# Mutating an antibody Fv against the probable transcriptional regulatory protein SilR

Target, SilR from Pseudomonadota: MKTLTSGEIAKYCDVNLRTVIRWIDSGRLKGYKLPGGGNNRVKEEDFLAFLQDNELPIPADFQSKETRVLIVDDELQVAKAISRVTTRAGFKSVIATDPFMAGALLTSFKPQLMTLDLSMPGVNGYDIVKFARHDYDDKSLKILIISALGEEQRQQALDLGADMSLPKPFSNKELLNTIESLLVK

Starting Fv, with each chain numbered sequentially: VH: EVQLVQSGAEVKKPGDSLKISCKGSGYNFANRWIGWVRQKPGKGLEWMGIINAYKGSTRYSPSSLGQVSISVDKSISTAYLQWSSLKASDTAMYYCARNGYPGFLFGGDGGFGYWGQGTLVTVSS VL: QSVLTQPPSVSAAPGQKVTISCSGSNSNIGKYDVSWYQQLPETAPKLLIYENDLRASGIPDRFSGSKSGTSATLGITGLQTGDEADYYCGTAEDRKSVFVFGTGTKVTVL

Backbone model:
Amino acid sequence: MKTLTSGEIAKYCDVNLRTVIRWIDSGRLKGYKLPGGGNNRVKEEDFLAFLQDNELPIPADFQSKETRVLIVDDELQVAKAISRVTTRAGFKSVIATDPFMAGALLTSFKPQLMTLDLSMPGVNGYDIVKFARHDYDDKSLKILIISALGEEQRQQALDLGADMSLPKPFSNKELLNTIESLLVK
Amino acid sequence: EVQLVQSGAEVKKPGDSLKISCKGSGYNFANRWIGWVRQKPGKGLEWMGIINAYKGSTRYSPSSLGQVSISVDKSISTAYLQWSSLKASDTAMYYCARNGYPGFLFGGDGGFGYWGQGTLVTVSS
Amino acid sequence: QSVLTQPPSVSAAPGQKVTISCSGSNSNIGKYDVSWYQQLPETAPKLLIYENDLRASGIPDRFSGSKSGTSATLGITGLQTGDEADYYCGTAEDRKSVFVFGTGTKVTVL
């Protein structure tokens, strides 16, 4: 179980240490003392809940290492390139090279983000977006279109319920910035 | 150094629209709420409302709800107070103020530690 | 809507002490921390006290705050002519989204 000190929280919130101690003592921030007294500790989950309850940004350090990314692209080398970016960023990633595997992994892996190639042979990528929005029961799923198709085709996927699009070819920086923008929202 | 710089004084007629601004600098704008405070001539301070600079959530006093609009543009670290139709009774000094803590209400509400210089709005026929 | 009631005015000679009361209710002062503000003539308000009794940066220790039940108090010792101003209390009201100022107290230095 990961915990934070009052000093770490004070830095994240840009307040004095005494302010965090008052938050804990008043019960506004759930905390506890280690055996032997002295130092307050706050579970990471309680700190994140505190931030959310007060409508504050989640610091980058806590953008989830448990965030799961499903990468759907029939071009394995492209999928691996995407996976290297997401894995280096601390996300847990899996690759689906066909729509049947993608459907199975939506159910079993339960990702927060799916990247989707519209130009897979023999597959209507727009139907995958429609399935994810109408038939799949997690409406919070983020869908990033990654495609070599033109702006009109990518916009069509957005109109059907995808959240963002990124044209191929793309840089690692473009991909990471797009993913982080989409997940921070 | 934290600063809140407001737009200049305004002289308006009843029925005019108006949008005044408050630009924050010297801190992470998304980390704090910005409040608006009205002071009519010879009167005390009156809290009008507050906006979360991160999510854009607003809270209004009962007297301000439906009478003004509070908004933010994060890209330029600026909060706004806006009327669609001014009244003579809107003649007042308007201050923006920033909470000393990230959250408006927690940590003892922190108080409003940083204030703009004020924008005088005069509405007369 | 609740009102935080303050005396309209207080006065004292230089060097003396004044106290300013701020009376509220269980829905505001009884539940939330109090802050105090000084407004010198024709200037923006300035935070003096937050969290009931903590002084803002740069505020001398002759300014003090306290809270008991549904009332709060600002104390000014060693009164100086530069302390002549309007003073306001402020606190949150039930539901975290609402704030209220007190009615204000004019301090006059005799």

All structures and binding outcomes here were computed, not measured.

## 1. Heavy A30I, G100I and L105I

Heavy A30, in CDR-H1, grazed target P57. In CDR-H3, G100 had no steady contact and L105 brushed target R28. In the model, these mutations appeared to leave the Fv better at binding, and the mutant became the parent sequence.

Heavy I30 packed against target P57, I100 still made no steady contact, and I105 brushed target D53 and N54. Heavy W33 gained a hydrogen bond to the target N54 backbone. A larger hydrophobic side chain against the proline ring plausibly helped, although its contribution was not isolated.

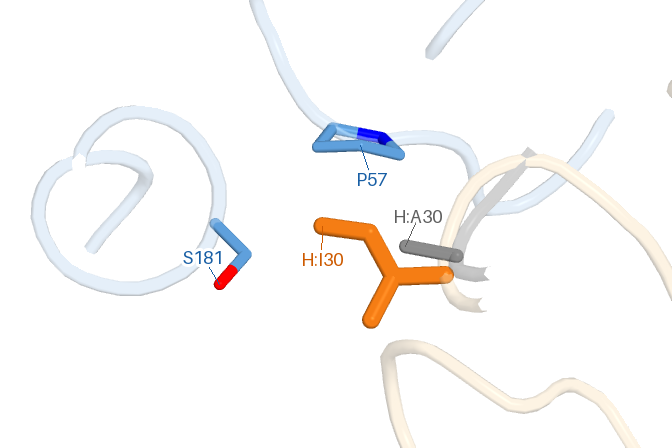
Heavy A30I near target P57 and S181, with the old side chain gray (overlaid on the new pose), the new one orange and target residues blue. Dashes in these pictures mark polar contacts in a single prediction; a bond that most other predictions lack is treated as absent in the text.

## 2. Heavy N31F, S57R and G103L

Heavy N31 (CDR-H1) grazed target L56 and P57, S57 (CDR-H2) hydrogen-bonded to target E55, and G103 (CDR-H3) brushed target N54. Predicted binding was weaker in this mutant than in the parent sequence, which was kept.

No reliable pose emerged. Each replacement was bulkier, so crowding was a possible cause.

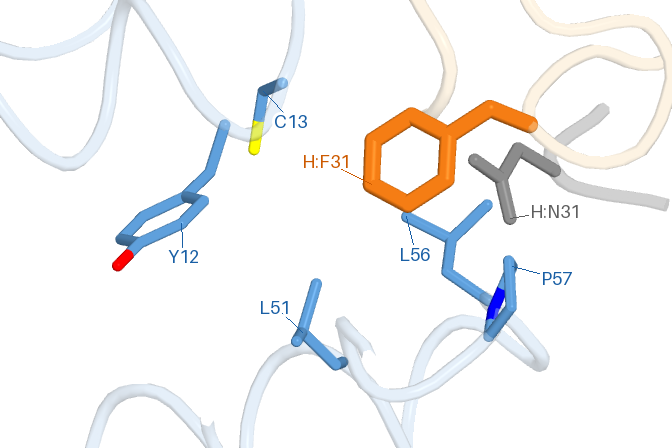
Heavy N31F with target Y12, C13, L51, L56 and P57.

## 3. Heavy Y101N and F106D, light V98S

In CDR-H3, heavy Y101 packed against target V15, T19 and W23, and F106 against target R28, F50 and N54. Light V98 (CDR-L3) had no steady contact. The predicted consequence was greatly strengthened binding, and this mutant became the parent sequence.

Heavy N101 retained only target V15, while heavy D106 and light S98 made no steady contact. Heavy W33 lost its hold on target N54 and E55, and heavy R59 its salt bridge to E55. However, heavy P102 gained packing on target V15, and light E51 gained a salt bridge and backbone hydrogen bond with target R18. Shedding aromatic bulk may have let the loops settle better, though the contacts hardly explained so large a gain.

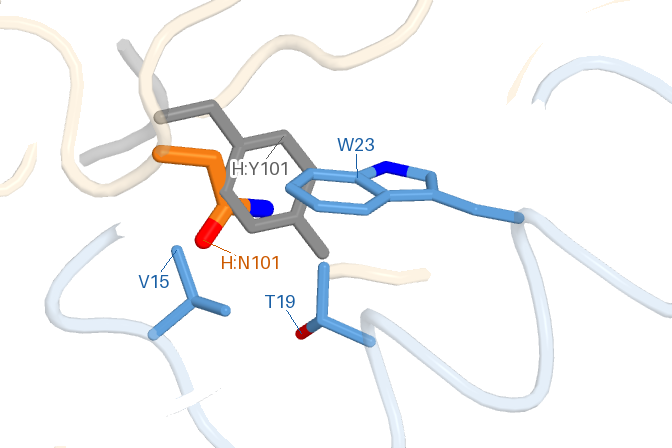
Heavy Y101N with target V15, T19 and W23.

## 4. Heavy Y54L and S57L, light L54A

In CDR-H2, heavy Y54 lay against target L56 and P57, and S57 hydrogen-bonded to target E55. Light L54 (CDR-L2) packed against target N16 and R18. As far as predicted binding went, the mutations were detrimental and were dropped.

Both new leucines packed on target E55, heavy L54 also retaining L56 and P57, while light A54 kept only target R18. Leucine cannot replace serine's hydrogen bond to a carboxylate. That loss and the reduced light-chain packing may have outweighed gains such as a salt bridge from heavy K55 to target E55.

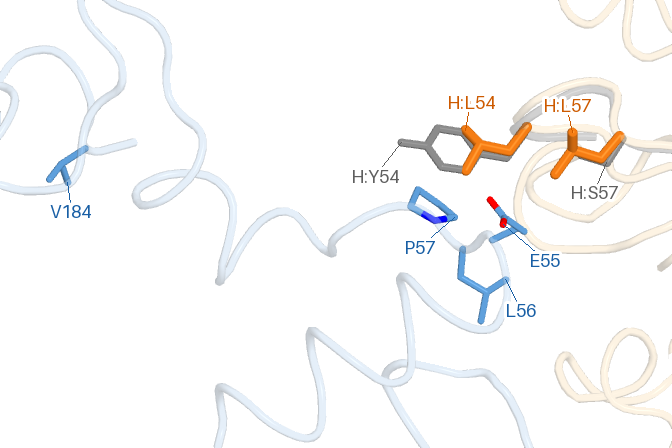
Heavy Y54L and S57L with target E55, L56, P57 and V184.

## 5. Heavy P102Y and F104Y, light L54T

In CDR-H3, heavy P102 packed against target V15, W23 and L56, and F104 against target R28, F50 and N54. Light L54 rested on target N16 and R18. The changes were predicted to hurt binding severely and were discarded.

Heavy Y102 reached target C13, L51, L56 and the P57 backbone, but Y104 had no steady contact. Light T54 hydrogen-bonded to target R18, while light E51 lost its bonds to that arginine. Replacing the compact, rigid proline may have distorted the loop.

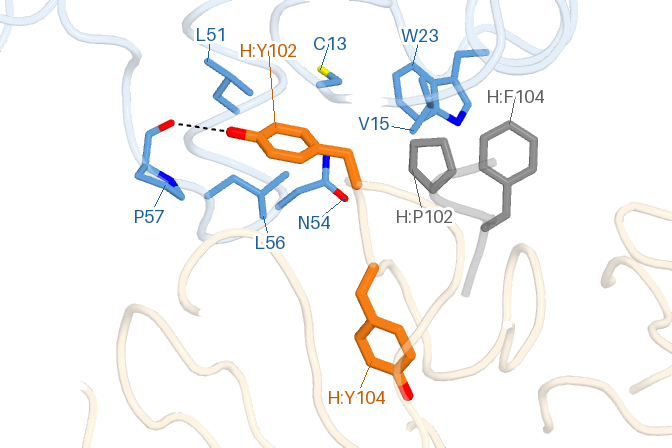
Heavy P102Y and F104Y with target C13, V15, W23, L51, N54, L56 and P57.

## 6. Heavy F104Y, light Y50H

Heavy F104 packed against target R28, F50 and N54, while light Y50, a framework residue, grazed target N16 and T19. With these mutations, the modelled hold on the target loosened, so the parent sequence stayed.

Heavy Y104 made only a backbone hydrogen bond with target N54, and light H50 had no steady contact. Tyrosine had again failed to reproduce phenylalanine's packing, suggesting that its hydroxyl fitted poorly here.

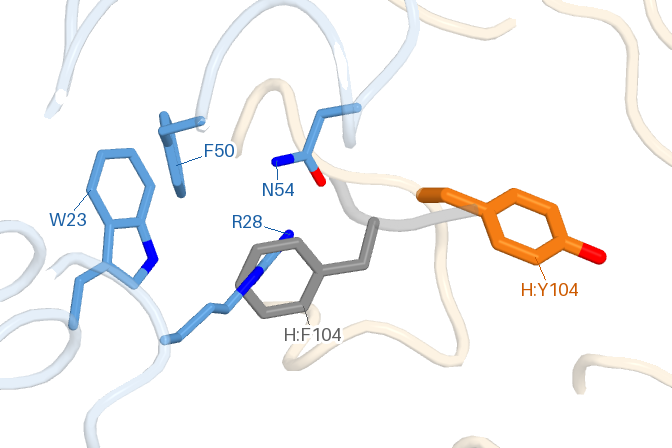
Heavy F104Y with target W23, R28, F50 and N54.

## 7. Heavy R32K and N52D

Heavy R32 (CDR-H1) hydrogen-bonded to the backbone of target C13 and D14, and heavy N52 (CDR-H2) to that of target E55. In the model, the pair appeared to leave the Fv far worse at binding, and it was set aside.

The complex could not be placed with confidence. Lysine lacks arginine's broad hydrogen-bonding group, and aspartate would replace a donor with a negative charge beside target E55. Either could have mattered.

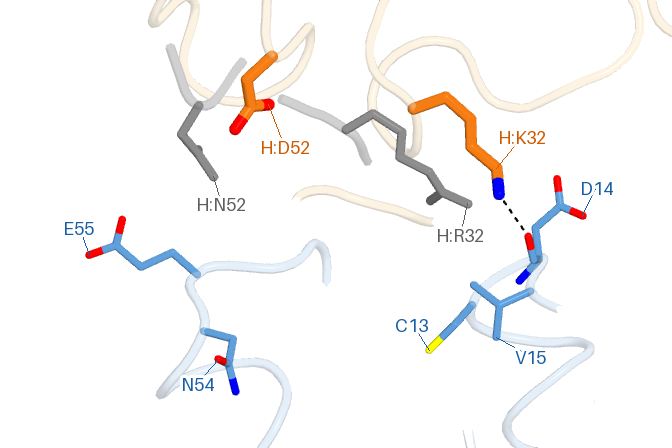
Heavy R32K and N52D with target C13, D14, V15, N54 and E55.

## 8. Heavy I100P and G108F, light E51K

In CDR-H3, heavy I100 grazed target D14 and G108 grazed target R28. Light E51 (CDR-L2) formed salt bridges with target R18 and R22 and hydrogen-bonded to T19, all on a helix. Predicted binding was much weaker than in the parent sequence, which was retained.

The pose shifted, and neither new heavy residue made steady contact. Light K51 put a positive charge near target R22, and light D33 lost its salt bridge to that arginine. Repulsion probably contributed.

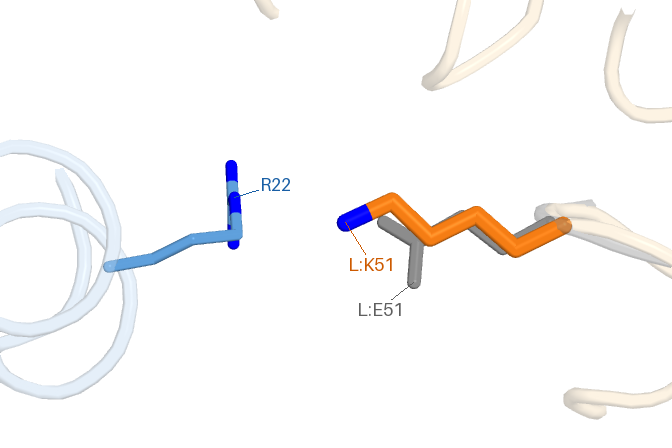
Light E51K near target R22, with the old binder overlaid on the new pose.

## 9. Heavy P102K, light D53W

Heavy P102 sat against target V15, W23 and L56, and light D53 (CDR-L2) formed a salt bridge with target R18. The predicted consequence was greatly weakened binding, and neither mutation was kept.

There was no dependable pose to inspect. Lysine would bring charge to a hydrophobic patch, and tryptophan would remove an arginine's acidic partner, both plausible costs.

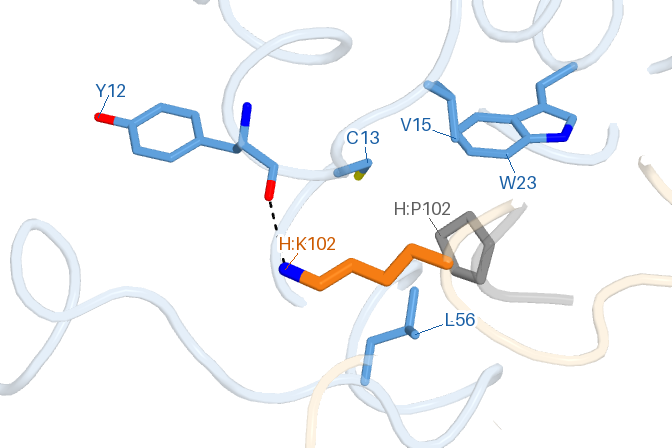
Heavy P102K with target Y12, C13, V15, W23 and L56.

## 10. Heavy A53P and G108L

Heavy A53 (CDR-H2) had no steady contact, and heavy G108 only brushed target R28. For predicted binding, the pair was beneficial, and the mutant became the parent sequence.

Neither new residue touched the target steadily. Heavy I105 gained a backbone hydrogen bond with target N54, while heavy D109 lost its salt bridge to target R28 and light L54 its packing on target R18. The contacts did not clearly explain the gain, but both mutations restrict backbone freedom and may have steadied the loops.

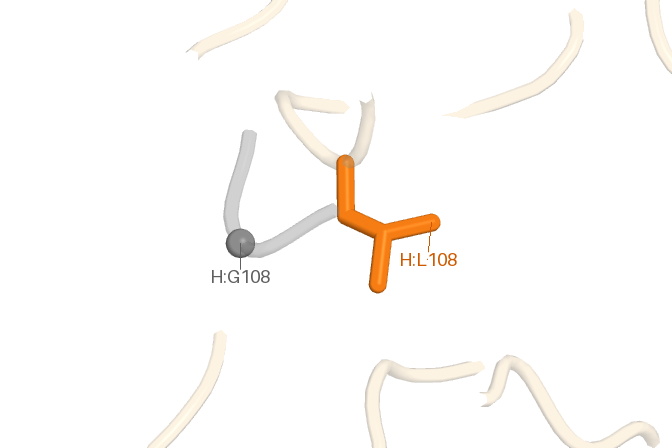
Heavy G108L, with the old binder overlaid on the new pose and no target residue close enough to draw.

## 11. Heavy N52A, Y54Q and F104D

Heavy N52 hydrogen-bonded to the target E55 backbone. Heavy Y54 covered target E55, L56, P57 and V184, and F104 covered target W23, R28, F50 and N54. The changes were predicted to hurt binding badly and were rejected.

The pose moved. Heavy A52 had no steady contact, Q54 merely grazed target E55, and D104 formed a salt bridge with target R28. That charge pair apparently could not compensate for the lost aromatic packing and hydrogen bonding.

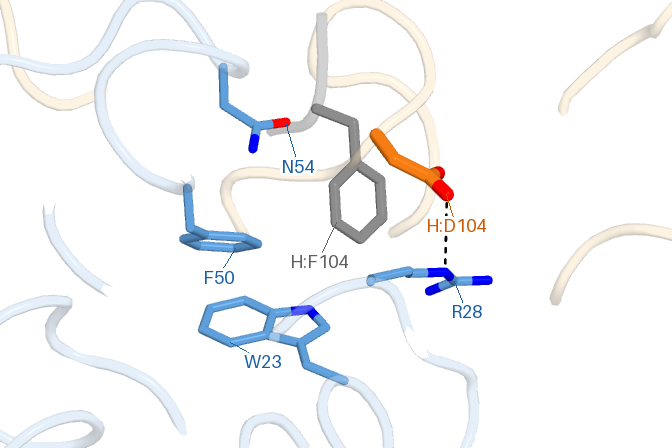
Heavy F104D with target W23, R28, F50 and N54.

## 12. Heavy I105R and G110V, light E93D

Heavy I105 packed on target N54 and E55 and made a backbone hydrogen bond with N54. Heavy G110 (CDR-H3) and light E93 (CDR-L3) had no steady contacts. With these mutations, the predicted hold loosened, and the parent sequence stood.

Heavy R105 only brushed target N54, and the other new residues remained out of contact. Light-chain salt bridges rearranged, with light E51 losing target R18. Isoleucine's branched shape may have suited this site better than a long, charged side chain.

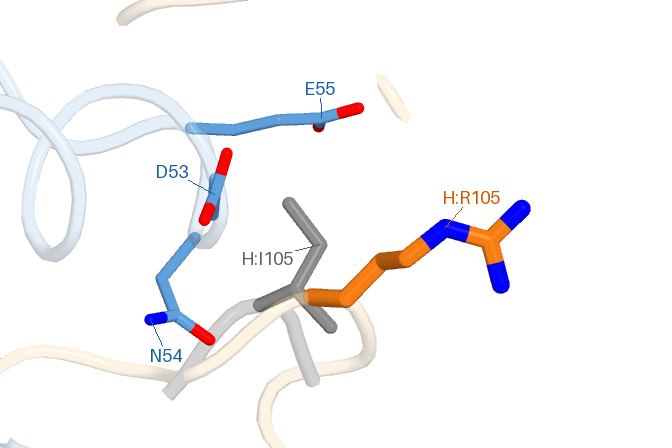
Heavy I105R with target D53, N54 and E55.

## 13. Heavy N28S, N101P and I105L

Heavy N28 (CDR-H1) packed against target N177, N101 against target V15, and I105 against target N54 and E55. In the model, the mutations appeared to leave the Fv much worse at binding, and none was carried forward.

No trustworthy pose was found. A proline directly before heavy P102 might have forced an unsuitable loop shape, but the cause remained uncertain.

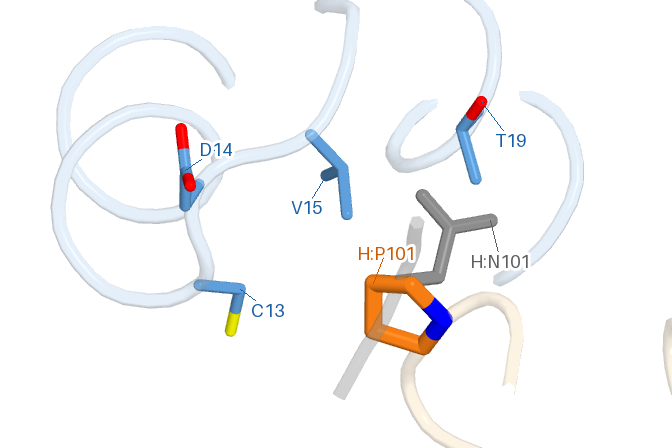
Heavy N101P with target C13, D14, V15 and T19.

## 14. Heavy I30L, light D33W and E51Y

Heavy I30 packed on target P57 and S181. Light D33 (CDR-L1) formed a salt bridge with target R22, and light E51 engaged target R18, T19 and R22. Computed binding was weaker than in the parent sequence, which remained in place.

Heavy L30 only grazed target P57. In a shifted pose, both new aromatics packed against target R22 and W23, among other residues, but heavy D106 came near the like-charged target E55. The added packing seemingly did not make up for the lost salt bridges.

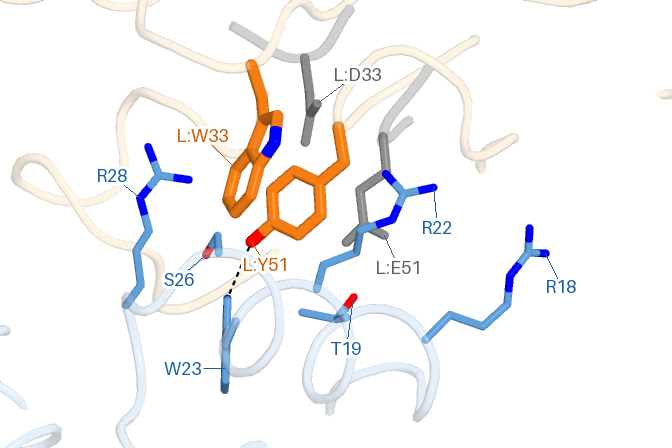
Light E51Y and D33W with target R18, T19, R22, W23, S26 and R28.

## 15. Heavy F104R and I105E, light N52D

Heavy F104 packed against target W23, R28, F50 and N54, and I105 against target N54 and E55. Light N52 (CDR-L2) brushed target R22. The predicted consequence was weakened binding, and the mutant was dropped.

Heavy R104 retained only target R28, and E105 just grazed target N54 and E55. Light D52 gained a salt bridge with target R22, as did heavy D109 with target R28. Placing like charges beside target R28 and E55, at the expense of packing, probably cost more.

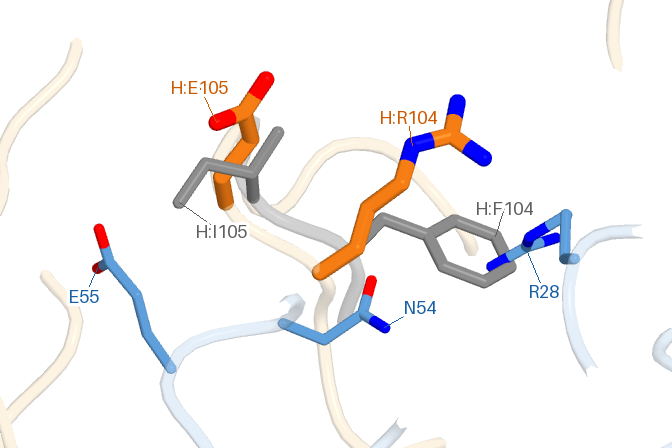
Heavy F104R and I105E with target R28, N54 and E55, the old binder overlaid on the new pose.

## 16. Heavy N31I, light D33Q and E51M

Heavy N31 grazed target P57. Light D33 paired with target R22, and light E51 with both R18 and R22. For predicted binding, the mutations were strongly detrimental, leaving the parent sequence unchanged.

Heavy I31 brushed target L56 and P57, and light Q33 had no steady contact. Light M51 kept packing on target T19 and R22 but could form no salt bridge. Although light D53 picked up target R22, neutralizing both acids was the likeliest cause.

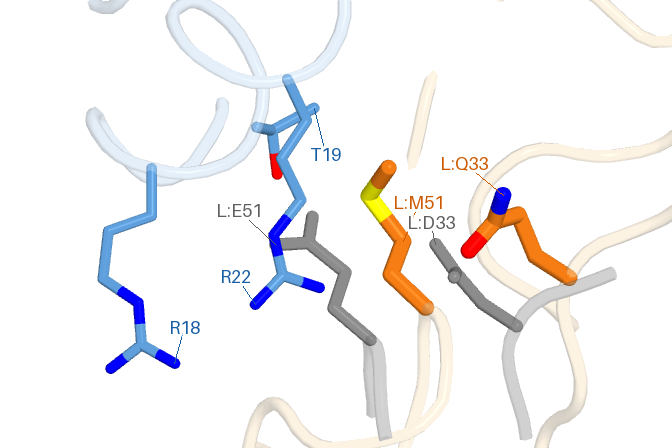
Light E51M and D33Q with target R18, T19 and R22.

## The final design and what SilR favored

Mutant 10 was the best overall, with a confidently modelled interface and far better predicted binding than the start. It carried heavy A30I, A53P, G100I, Y101N, L105I, F106D and G108L, plus light V98S.

Final sequence: VH: EVQLVQSGAEVKKPGDSLKISCKGSGYNFINRWIGWVRQKPGKGLEWMGIINPYKGSTRYSPSSLGQVSISVDKSISTAYLQWSSLKASDTAMYYCARNINPGFIDGLDGGFGYWGQGTLVTVSS VL: QSVLTQPPSVSAAPGQKVTISCSGSNSNIGKYDVSWYQQLPETAPKLLIYENDLRASGIPDRFSGSKSGTSATLGITGLQTGDEADYYCGTAEDRKSSFVFGTGTKVTVL

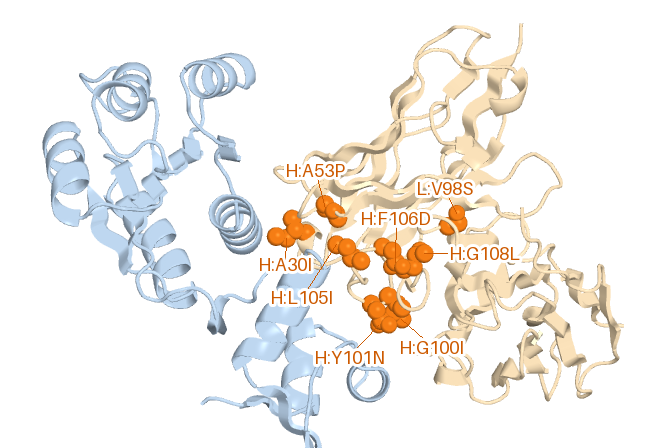
The final complex, with the target pale blue, the binder pale orange and side chains differing from the start as orange spheres.

Because mutations always came in groups, preferences at single positions remained inferences. The predictions favored acidic residues at light 33, 51 and 53, facing target R18 and R22. In CDR-H3, they favored compact heavy N101 and P102 against target V15, phenylalanine at heavy 104 against target W23, R28, F50 and N54, and isoleucine at heavy 105 beside target N54 and E55.

Around target E55, L56 and P57, they favored hydrogen bonds from heavy N52 and S57, with packing from heavy I30 and Y54. They also favored keeping heavy R32 on the backbone of target C13 and D14, and loop residues that may add rigidity, heavy P53 and L108.

The predictions argued against neutralizing or reversing the light-chain acids, enlarging heavy P102, placing a hydroxyl or charge at heavy 104, or putting charge at heavy 105. New salt bridges or extra packing often failed to compensate when these established contacts were lost.